# Mutating a nanobody against an echinoidin-like protein

The target is an echinoidin-like protein from the sea star Asterias, possibly a single domain of it.

Target sequence: MAWKNPSLSKILFVLIVSTSNKVNGRCQKEGACPADWSKWGNNCYHFVENGLYWAQAQQHCVDIGGVLTAPHSREEEDYLLAWTNAGQLWINCNDISSEGTWECKEGTTTVDYRRWGSLPDNNDGGDGEDCAGMLSQGWNDISCTRWQEKFVCKQPIPIVWV

The site combines strand residues Trp139 to Ser143 with surrounding loops, which carry Gly87, Gln88, Gly117 to Asp121, Leu135, Gln137 and Arg146 to Lys150. The binder is a 118-residue nanobody that approaches mainly through its CDR2 and CDR3 loops.

Starting nanobody: EVQLVESGGGLVQPGGSLRLSCAASDYSISGYVMGWYRQAPGKGREFVAAINLNDLTNYADSVKGRFTISRDNSKNTVYLQMNSLRAEDTAVYYCAADRYRYDKFDYWGQGTQVTVSS

Predicted complex (target, then binder):
């Protein structure tokens, strides 16, 4: 981890302020996001401007220490679209295992939030494998294999022991 | 209603080049996925190329490296530069637009003929 601690006052602040009942015997606090990751809410995000096919985007996020984003709320979607200024972003949702039955995951955790766009789902891919992109108007179903798209990787804000 | 008008088709020798244009009216193309399809006589309509909201592009394998899709939002126009043309590229070429569904195009032009023959 290439986290840089910008000042020794951070250590002194914790020792002065955090004086009571440490459950695990050490005080902990939020760390900084890795270099080139942006902090929002309880997470760090990394925008990948080069488009990849969905499976490659998912793997790329894993390779850099995160997961392909599956949004949990409208607020998270609005942040990501505004922050990236992208017209559309891959999200970690697909109906690969059962057409019409969408699974969204954050790593191994199921995400229940949905915001499909107003147009009907019209899966014309023949193989029944669709993935999701998000836009300001709502989500699109897109062939997982015929289109590249921009995406955002996500990881929890790290915990630092002091 | 969205109107798409293709131009730039014609007769060309093998190895030659053509540039197709698709002018849109009644709406801005900047919010759409724009695409080119083609249809040869007696065959189904075939995907050629598309450009999305983020200017990412997708090509059929048969045209990769020879065809380039681009757009100019200030002219509300999409282009298909076709180089190293072959006889099998002979077809009617259609411009298409899709608001946010990449696998279904809602709007289509009337087509422009491209003929590649010696």

Residues are numbered sequentially along each chain, without an antibody numbering scheme. All structures and binding outcomes here are computed rather than measured. Each mutant is built on the current lead and compared with it, beginning with the starting nanobody. Mutated residues always belong to the binder.

## Mutant 1: Val33→Ile and Asn52→His

Val33 in CDR1 and Asn52 in CDR2 both rest against the target's Trp147, and Asn52 also hydrogen-bonds to its Glu149. The mutant scores far below the current lead. No reliable binding geometry emerges. Both replacements are larger and may crowd Trp147, though their effects cannot be separated.

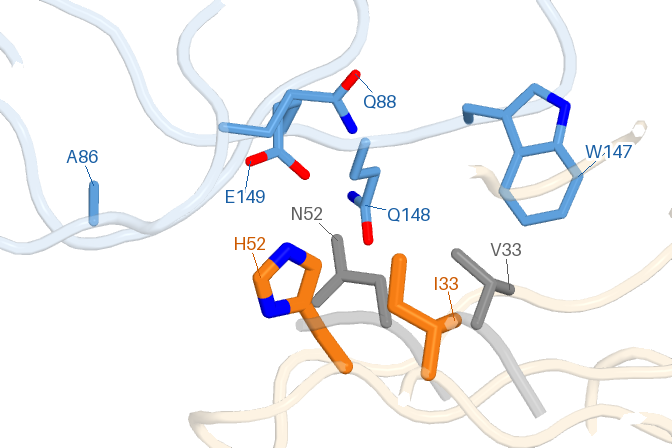
Asn52→His and Val33→Ile near Trp147, Gln148 and Glu149, with old side chains gray, new ones orange and target residues blue. Here and below, any dashes link polar atoms that lie close in one sampled model; the description keeps to bonds found in a majority of the models.

## Mutant 2: Asn54→Tyr

Asn54 in CDR2 hydrogen-bonds to the target's Glu149 and the backbone of Gly87 and Gln88, while leaning on Lys150. With tyrosine here, the nanobody is predicted to bind much more weakly. Its placement becomes uncertain, probably because a bulky ring cannot reproduce the small amide's links between the target's loops.

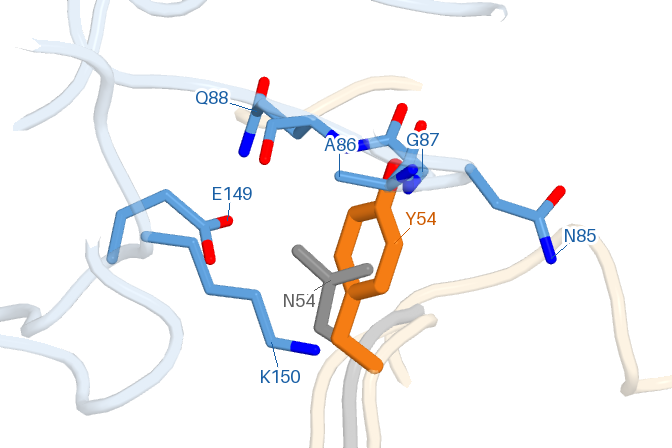
Asn54→Tyr, laid onto the earlier design's pose, with Gly87, Gln88, Glu149 and Lys150.

## Mutant 3: Ile51→Phe

Ile51 in CDR2 only grazes the target's Trp147. This mutant comes out ahead in the prediction and becomes the current lead. Phe51 is just as peripheral, but neighboring Asn52 gains a hydrogen bond to the backbone of the target's Gln148. The benefit may be indirect, through the way CDR2 sits.

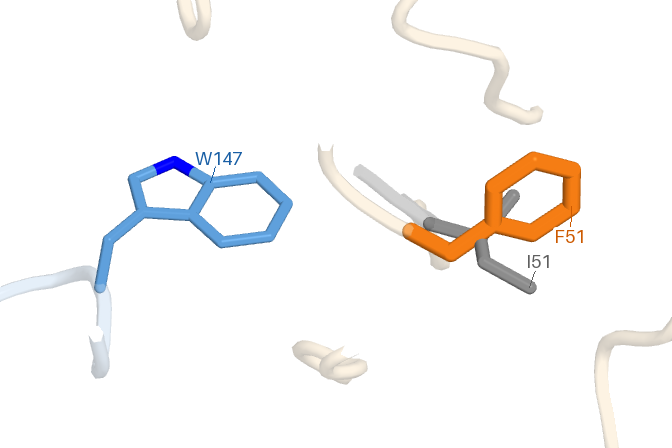
Ile51→Phe beside the target's Trp147.

## Mutant 4: Asn52→Leu and Arg101→Gln

Asn52 contacts the target's Trp147, Gln148 and Glu149, while Arg101 in CDR3 forms a salt bridge with its Asp121. The pair yields a far poorer predicted binder, with no dependable model of the complex. Leucine's side chain cannot hydrogen-bond and glutamine has no charge, so either loss could be responsible.

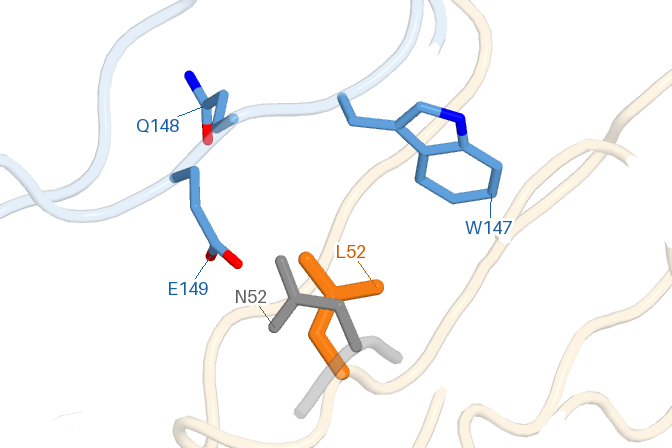
Asn52→Leu with Trp147, Gln148 and Glu149.

## Mutant 5: Tyr100→Asp, Tyr102→Trp and Lys104→Thr

In CDR3, Tyr100 lies against the target's Leu135 and Gln137, and its backbone bonds to Asn140. Tyr102 hydrogen-bonds to Gln88 and Glu149 and covers Ile142 and Trp147, while Lys104 brushes Asp124. The prediction puts this mutant far behind, without a convincing pose. Aspartate probably suits the greasy Leu135 poorly, and tryptophan lacks tyrosine's hydroxyl, but no mutation is isolated.

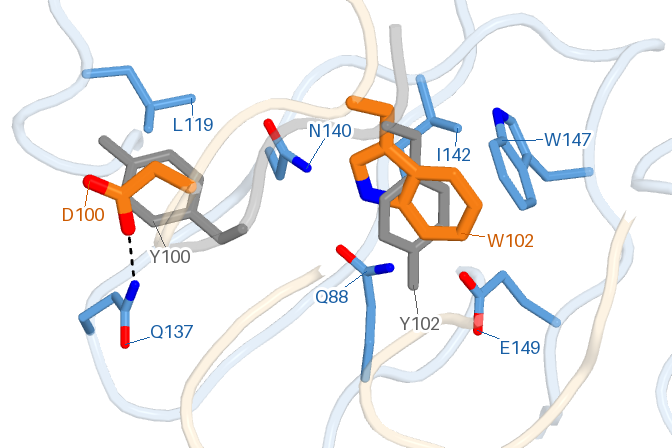
Tyr102→Trp and Tyr100→Asp among Gln88, Gln137, Asn140, Ile142, Trp147 and Glu149.

## Mutant 6: Leu53→Phe

Leu53 in CDR2 sits against the target's Gly87. The mutant scores well below the current lead. Phe53 reaches further, to Gln88 and Leu135, but the binder's Asp103 loses a salt bridge with the target's Arg146. The ring may shift the nanobody, disturbing more than its added contact repays.

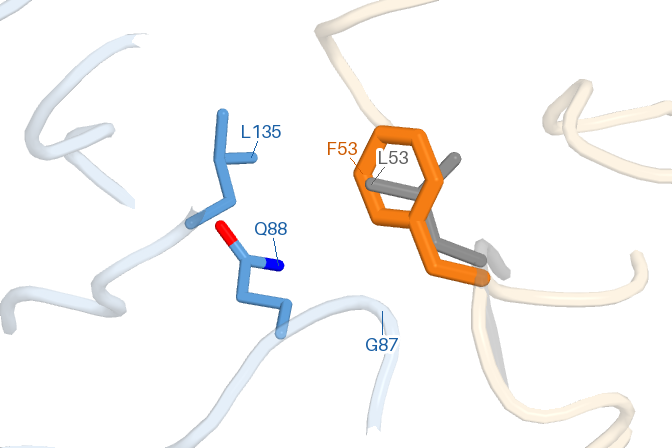
Leu53→Phe with Gly87, Gln88 and Leu135.

## Mutant 7: Leu56→Tyr, Arg99→Asn and Arg101→His

Leu56 in CDR2 rests on the target's Gln148 and Glu149. In CDR3, Arg99 has no lasting contact and Arg101 pairs with Asp121. Predicted binding is much weaker.

Tyr56 hydrogen-bonds to the backbone of the target's Glu49 and Gly51, and His101 to Asn140, while Asn99 stays out of contact. However, the Asp121 salt bridge is gone, as is the bond from the binder's Asn58 to the Arg146 backbone. Removing positive charge near an acidic surface may contribute.

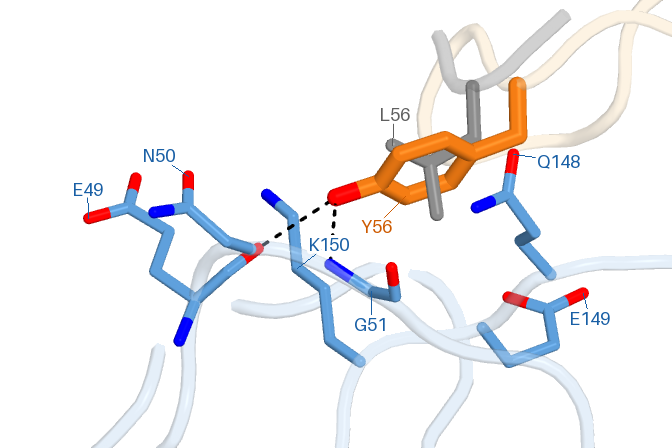
Leu56→Tyr with Glu49, Gly51, Gln148, Glu149 and Lys150.

## Mutant 8: Asn54→Glu, Arg101→Ile and Tyr102→Arg

Asn54 and Tyr102 both hydrogen-bond to the target's Gln88 and Glu149, and Arg101 pairs with Asp121. This combination comes out far behind in the prediction and finds no well-defined position. Glu54 could repel Glu149, Ile101 cannot form a salt bridge, and Arg102 gives up the ring. Any of these might matter.

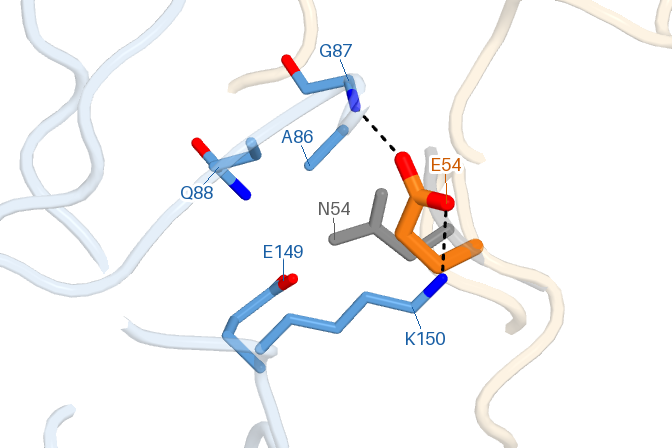
Asn54→Glu with Gly87, Gln88, Glu149 and Lys150.

## Mutant 9: Phe51→Leu and Thr57→Ile

Both CDR2 residues make only glancing contact with the target's Trp147. The mutant is a better predicted binder, so both mutations pass into the current lead. Leu51 and Ile57 remain at the fringe of the interface, and the contacts do not explain the gain.

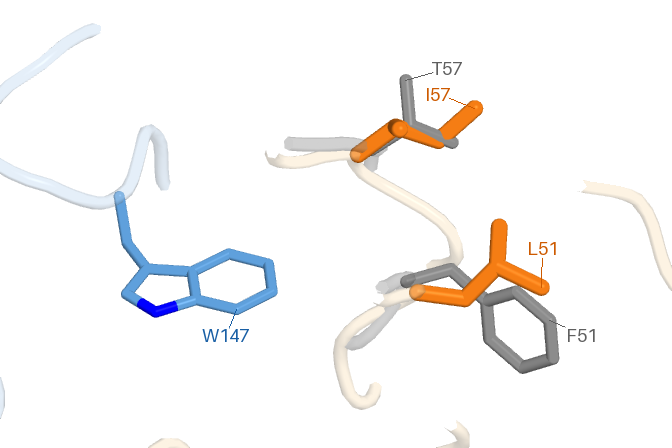
Phe51→Leu and Thr57→Ile near Trp147.

## Mutant 10: Asn58→Asp

Asn58 in CDR2 lies against the target's Trp147 and hydrogen-bonds to the backbone of Arg146. The aspartate version scores far below the current lead. Asp58 keeps the Trp147 contact and trades the backbone bond for a salt bridge with Arg146. Shielding a charge from water beside Trp147 may cost more than that pairing returns.

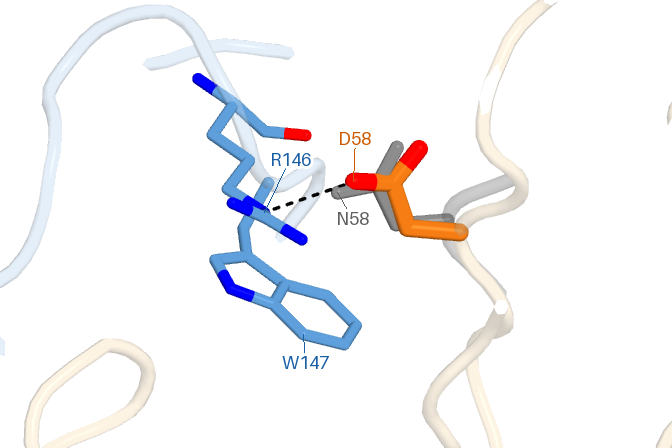
Asn58→Asp with Arg146 and Trp147.

## Mutant 11: Leu51→Trp, Tyr59→Phe and Tyr100→Trp

Leu51 skims the target's Trp147, and Tyr59 has no regular contact. Tyr100 covers Leu119, Leu135 and Gln137, with a backbone bond to Asn140. The mutant is predicted to bind more tightly and becomes the current lead.

Trp100 keeps the backbone bond and spreads across Gly117, Ser118, Leu135, Gln137 and Asn140. Elsewhere, the binder's Val33 meets Trp147, framework Phe47 meets Arg146, and Asn58 bonds to the Gln148 backbone. The broad indole ring is a plausible contributor, but Trp51 and Phe59, though without stable target contacts, could act indirectly.

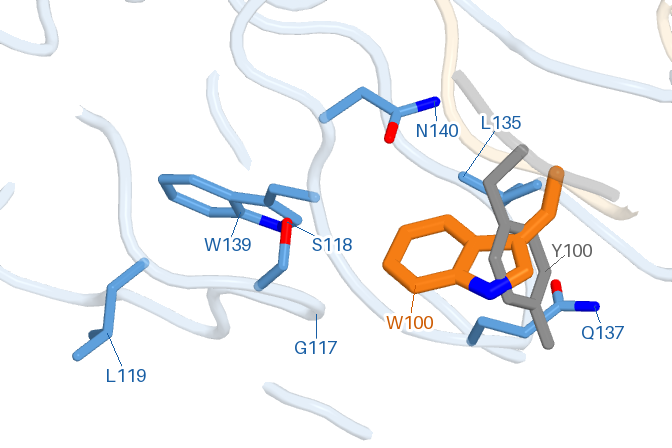
Tyr100→Trp with Gly117, Ser118, Leu119, Leu135, Gln137 and Asn140.

## Mutant 12: Trp100→Gly

Trp100 spans the target surface from Gly117 to Leu135 and Asn140. Glycine makes a much poorer predicted binder. Only the backbone bond to Asn140 survives at this position. The binder's Phe47 gains contact with Trp147, but Asp103 stops packing against Arg146 and Lys104 loses a bond to the Leu119 backbone. The large side chain probably both covers the target and steadies CDR3.

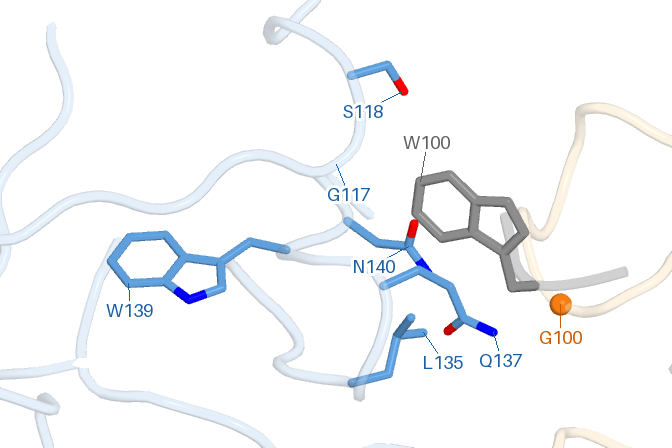
Trp100→Gly with Gly117, Ser118, Leu135, Gln137 and Asn140.

## Mutant 13: Leu56→Asn, Trp100→Tyr and Arg101→His

Leu56 rests on the target's Gly51, Gln148 and Glu149, and Trp100 covers the patch around Leu135. Arg101 now only brushes Ser118 and Asn140. The mutant scores far below the current lead, and its pose is unresolved. Earlier leads tolerated Tyr100, so Asn56, His101 or the combination seems a likelier cause than tyrosine alone.

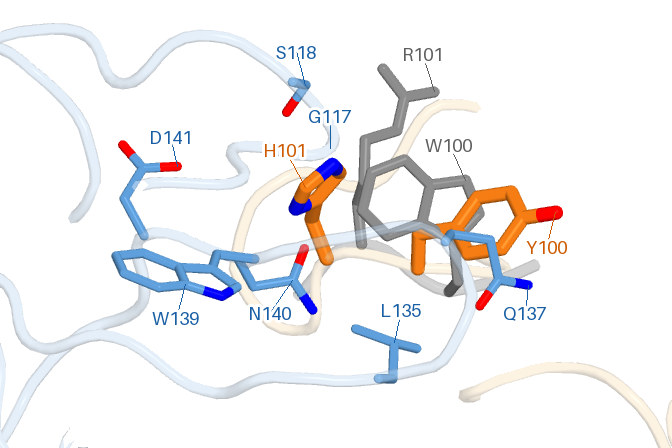
Trp100→Tyr and Arg101→His, laid onto the earlier design's pose, with Ser118, Leu135, Gln137 and Asn140.

## Mutant 14: Asn58→Asp and Asp103→Ser

Asn58 touches the target's Trp147 and bonds to the Gln148 backbone. Asp103 in CDR3 forms a salt bridge with Arg146 and hydrogen-bonds to Trp147 and the Ser143 backbone. Together, the mutations leave predicted binding far weaker.

Asp58 keeps its contacts, but Ser103 merely grazes Asp124. The binder's Val33 also leaves Trp147, and Tyr102 stops packing against Gln88. Losing the Asp103 network probably hurts, although Asp58 was already costly alone.

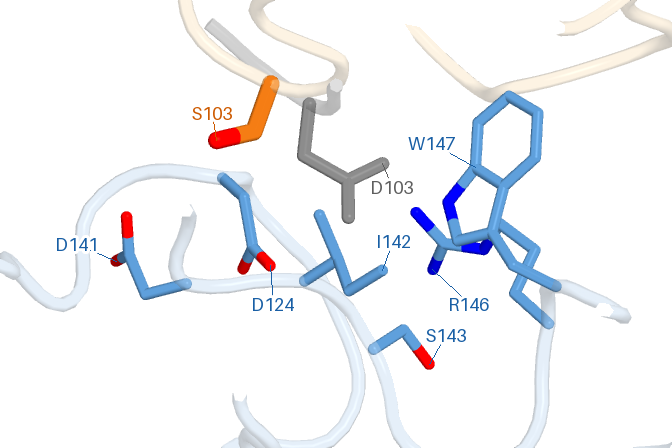
Asp103→Ser with Asp124, Ser143, Arg146 and Trp147.

## Mutant 15: Tyr102→Lys

Tyr102 hydrogen-bonds to the target's Gln88 and Glu149 while lying against Ile142 and Trp147. Lysine comes out far behind in the prediction, with no trustworthy pose. Although it could in principle pair with Glu149, a flexible, charged chain probably cannot replace a ring in this partly hydrophobic spot.

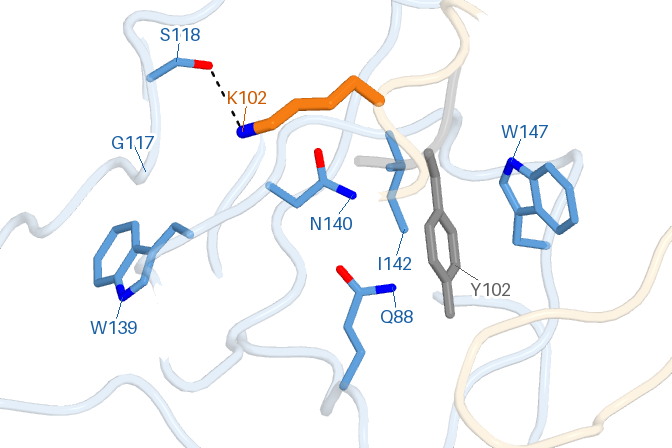
Tyr102→Lys with Gln88, Asn140, Ile142 and Trp147.

## Mutant 16: Leu56→Met, Asn58→Pro and Tyr102→Gln

Leu56 contacts the target's Gly51, Gln148 and Glu149, and Asn58 its Trp147 and Gln148. Tyr102 links Gln88 and Glu149 with Ile142 and Trp147. The mutant scores below the current lead.

Met56 exchanges Glu149 for Lys150, and Pro58 rests on Arg146 and Trp147. Neither Pro58 nor Asn52 bonds to the Gln148 backbone now. Gln102 loses Ile142 but still hydrogen-bonds to Gln88 and Glu149, which may explain why this drop is milder than with other replacements of Tyr102.

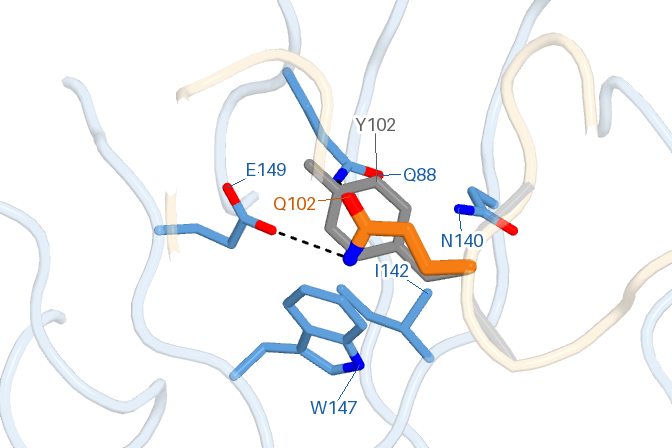
Tyr102→Gln with Gln88, Ile142, Trp147 and Glu149.

## The final design

Mutant 11 is the best overall. It carries Ile51→Trp, Thr57→Ile, Tyr59→Phe and Tyr100→Trp, scores far above the starting nanobody, and has a confidently modelled interface.

Final nanobody: EVQLVESGGGLVQPGGSLRLSCAASDYSISGYVMGWYRQAPGKGREFVAAWNLNDLINFADSVKGRFTISRDNSKNTVYLQMNSLRAEDTAVYYCAADRWRYDKFDYWGQGTQVTVSS

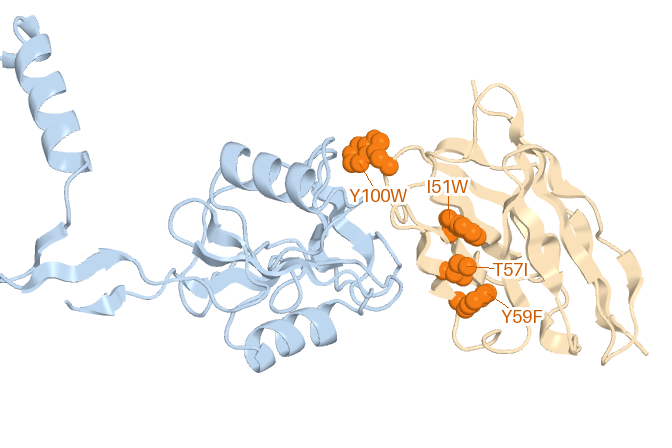
The final complex, with the target pale blue, the binder pale orange and side chains that differ from the start as orange spheres.

## What this target wants from a binder

The predictions favor enclosing the target's Trp147 with binder residues Val33, Ala50, Asn52, Asn58, Tyr102 and Asp103. In CDR2, they favor small neutral amides at 52, 54 and 58, which hydrogen-bond to the target's backbone or Glu149, with leucines at 53 and 56.

In CDR3, they favor a large aromatic at 100 over the Leu135 patch, and tyrosine at 102 for both packing and hydrogen bonding. Asp103 complements the target's Arg146 and Lys104 its Asp141. Arg101 seems worth keeping, although it is never mutated alone.

The most room for change appears at the margins, where positions 51, 57 and 59 accept hydrophobic replacements. The predictions argue against aromatic bulk at 53 or 54, aspartate at 58, glycine at 100 and lysine at 102, and against assuming that an extra contact or salt bridge is an improvement.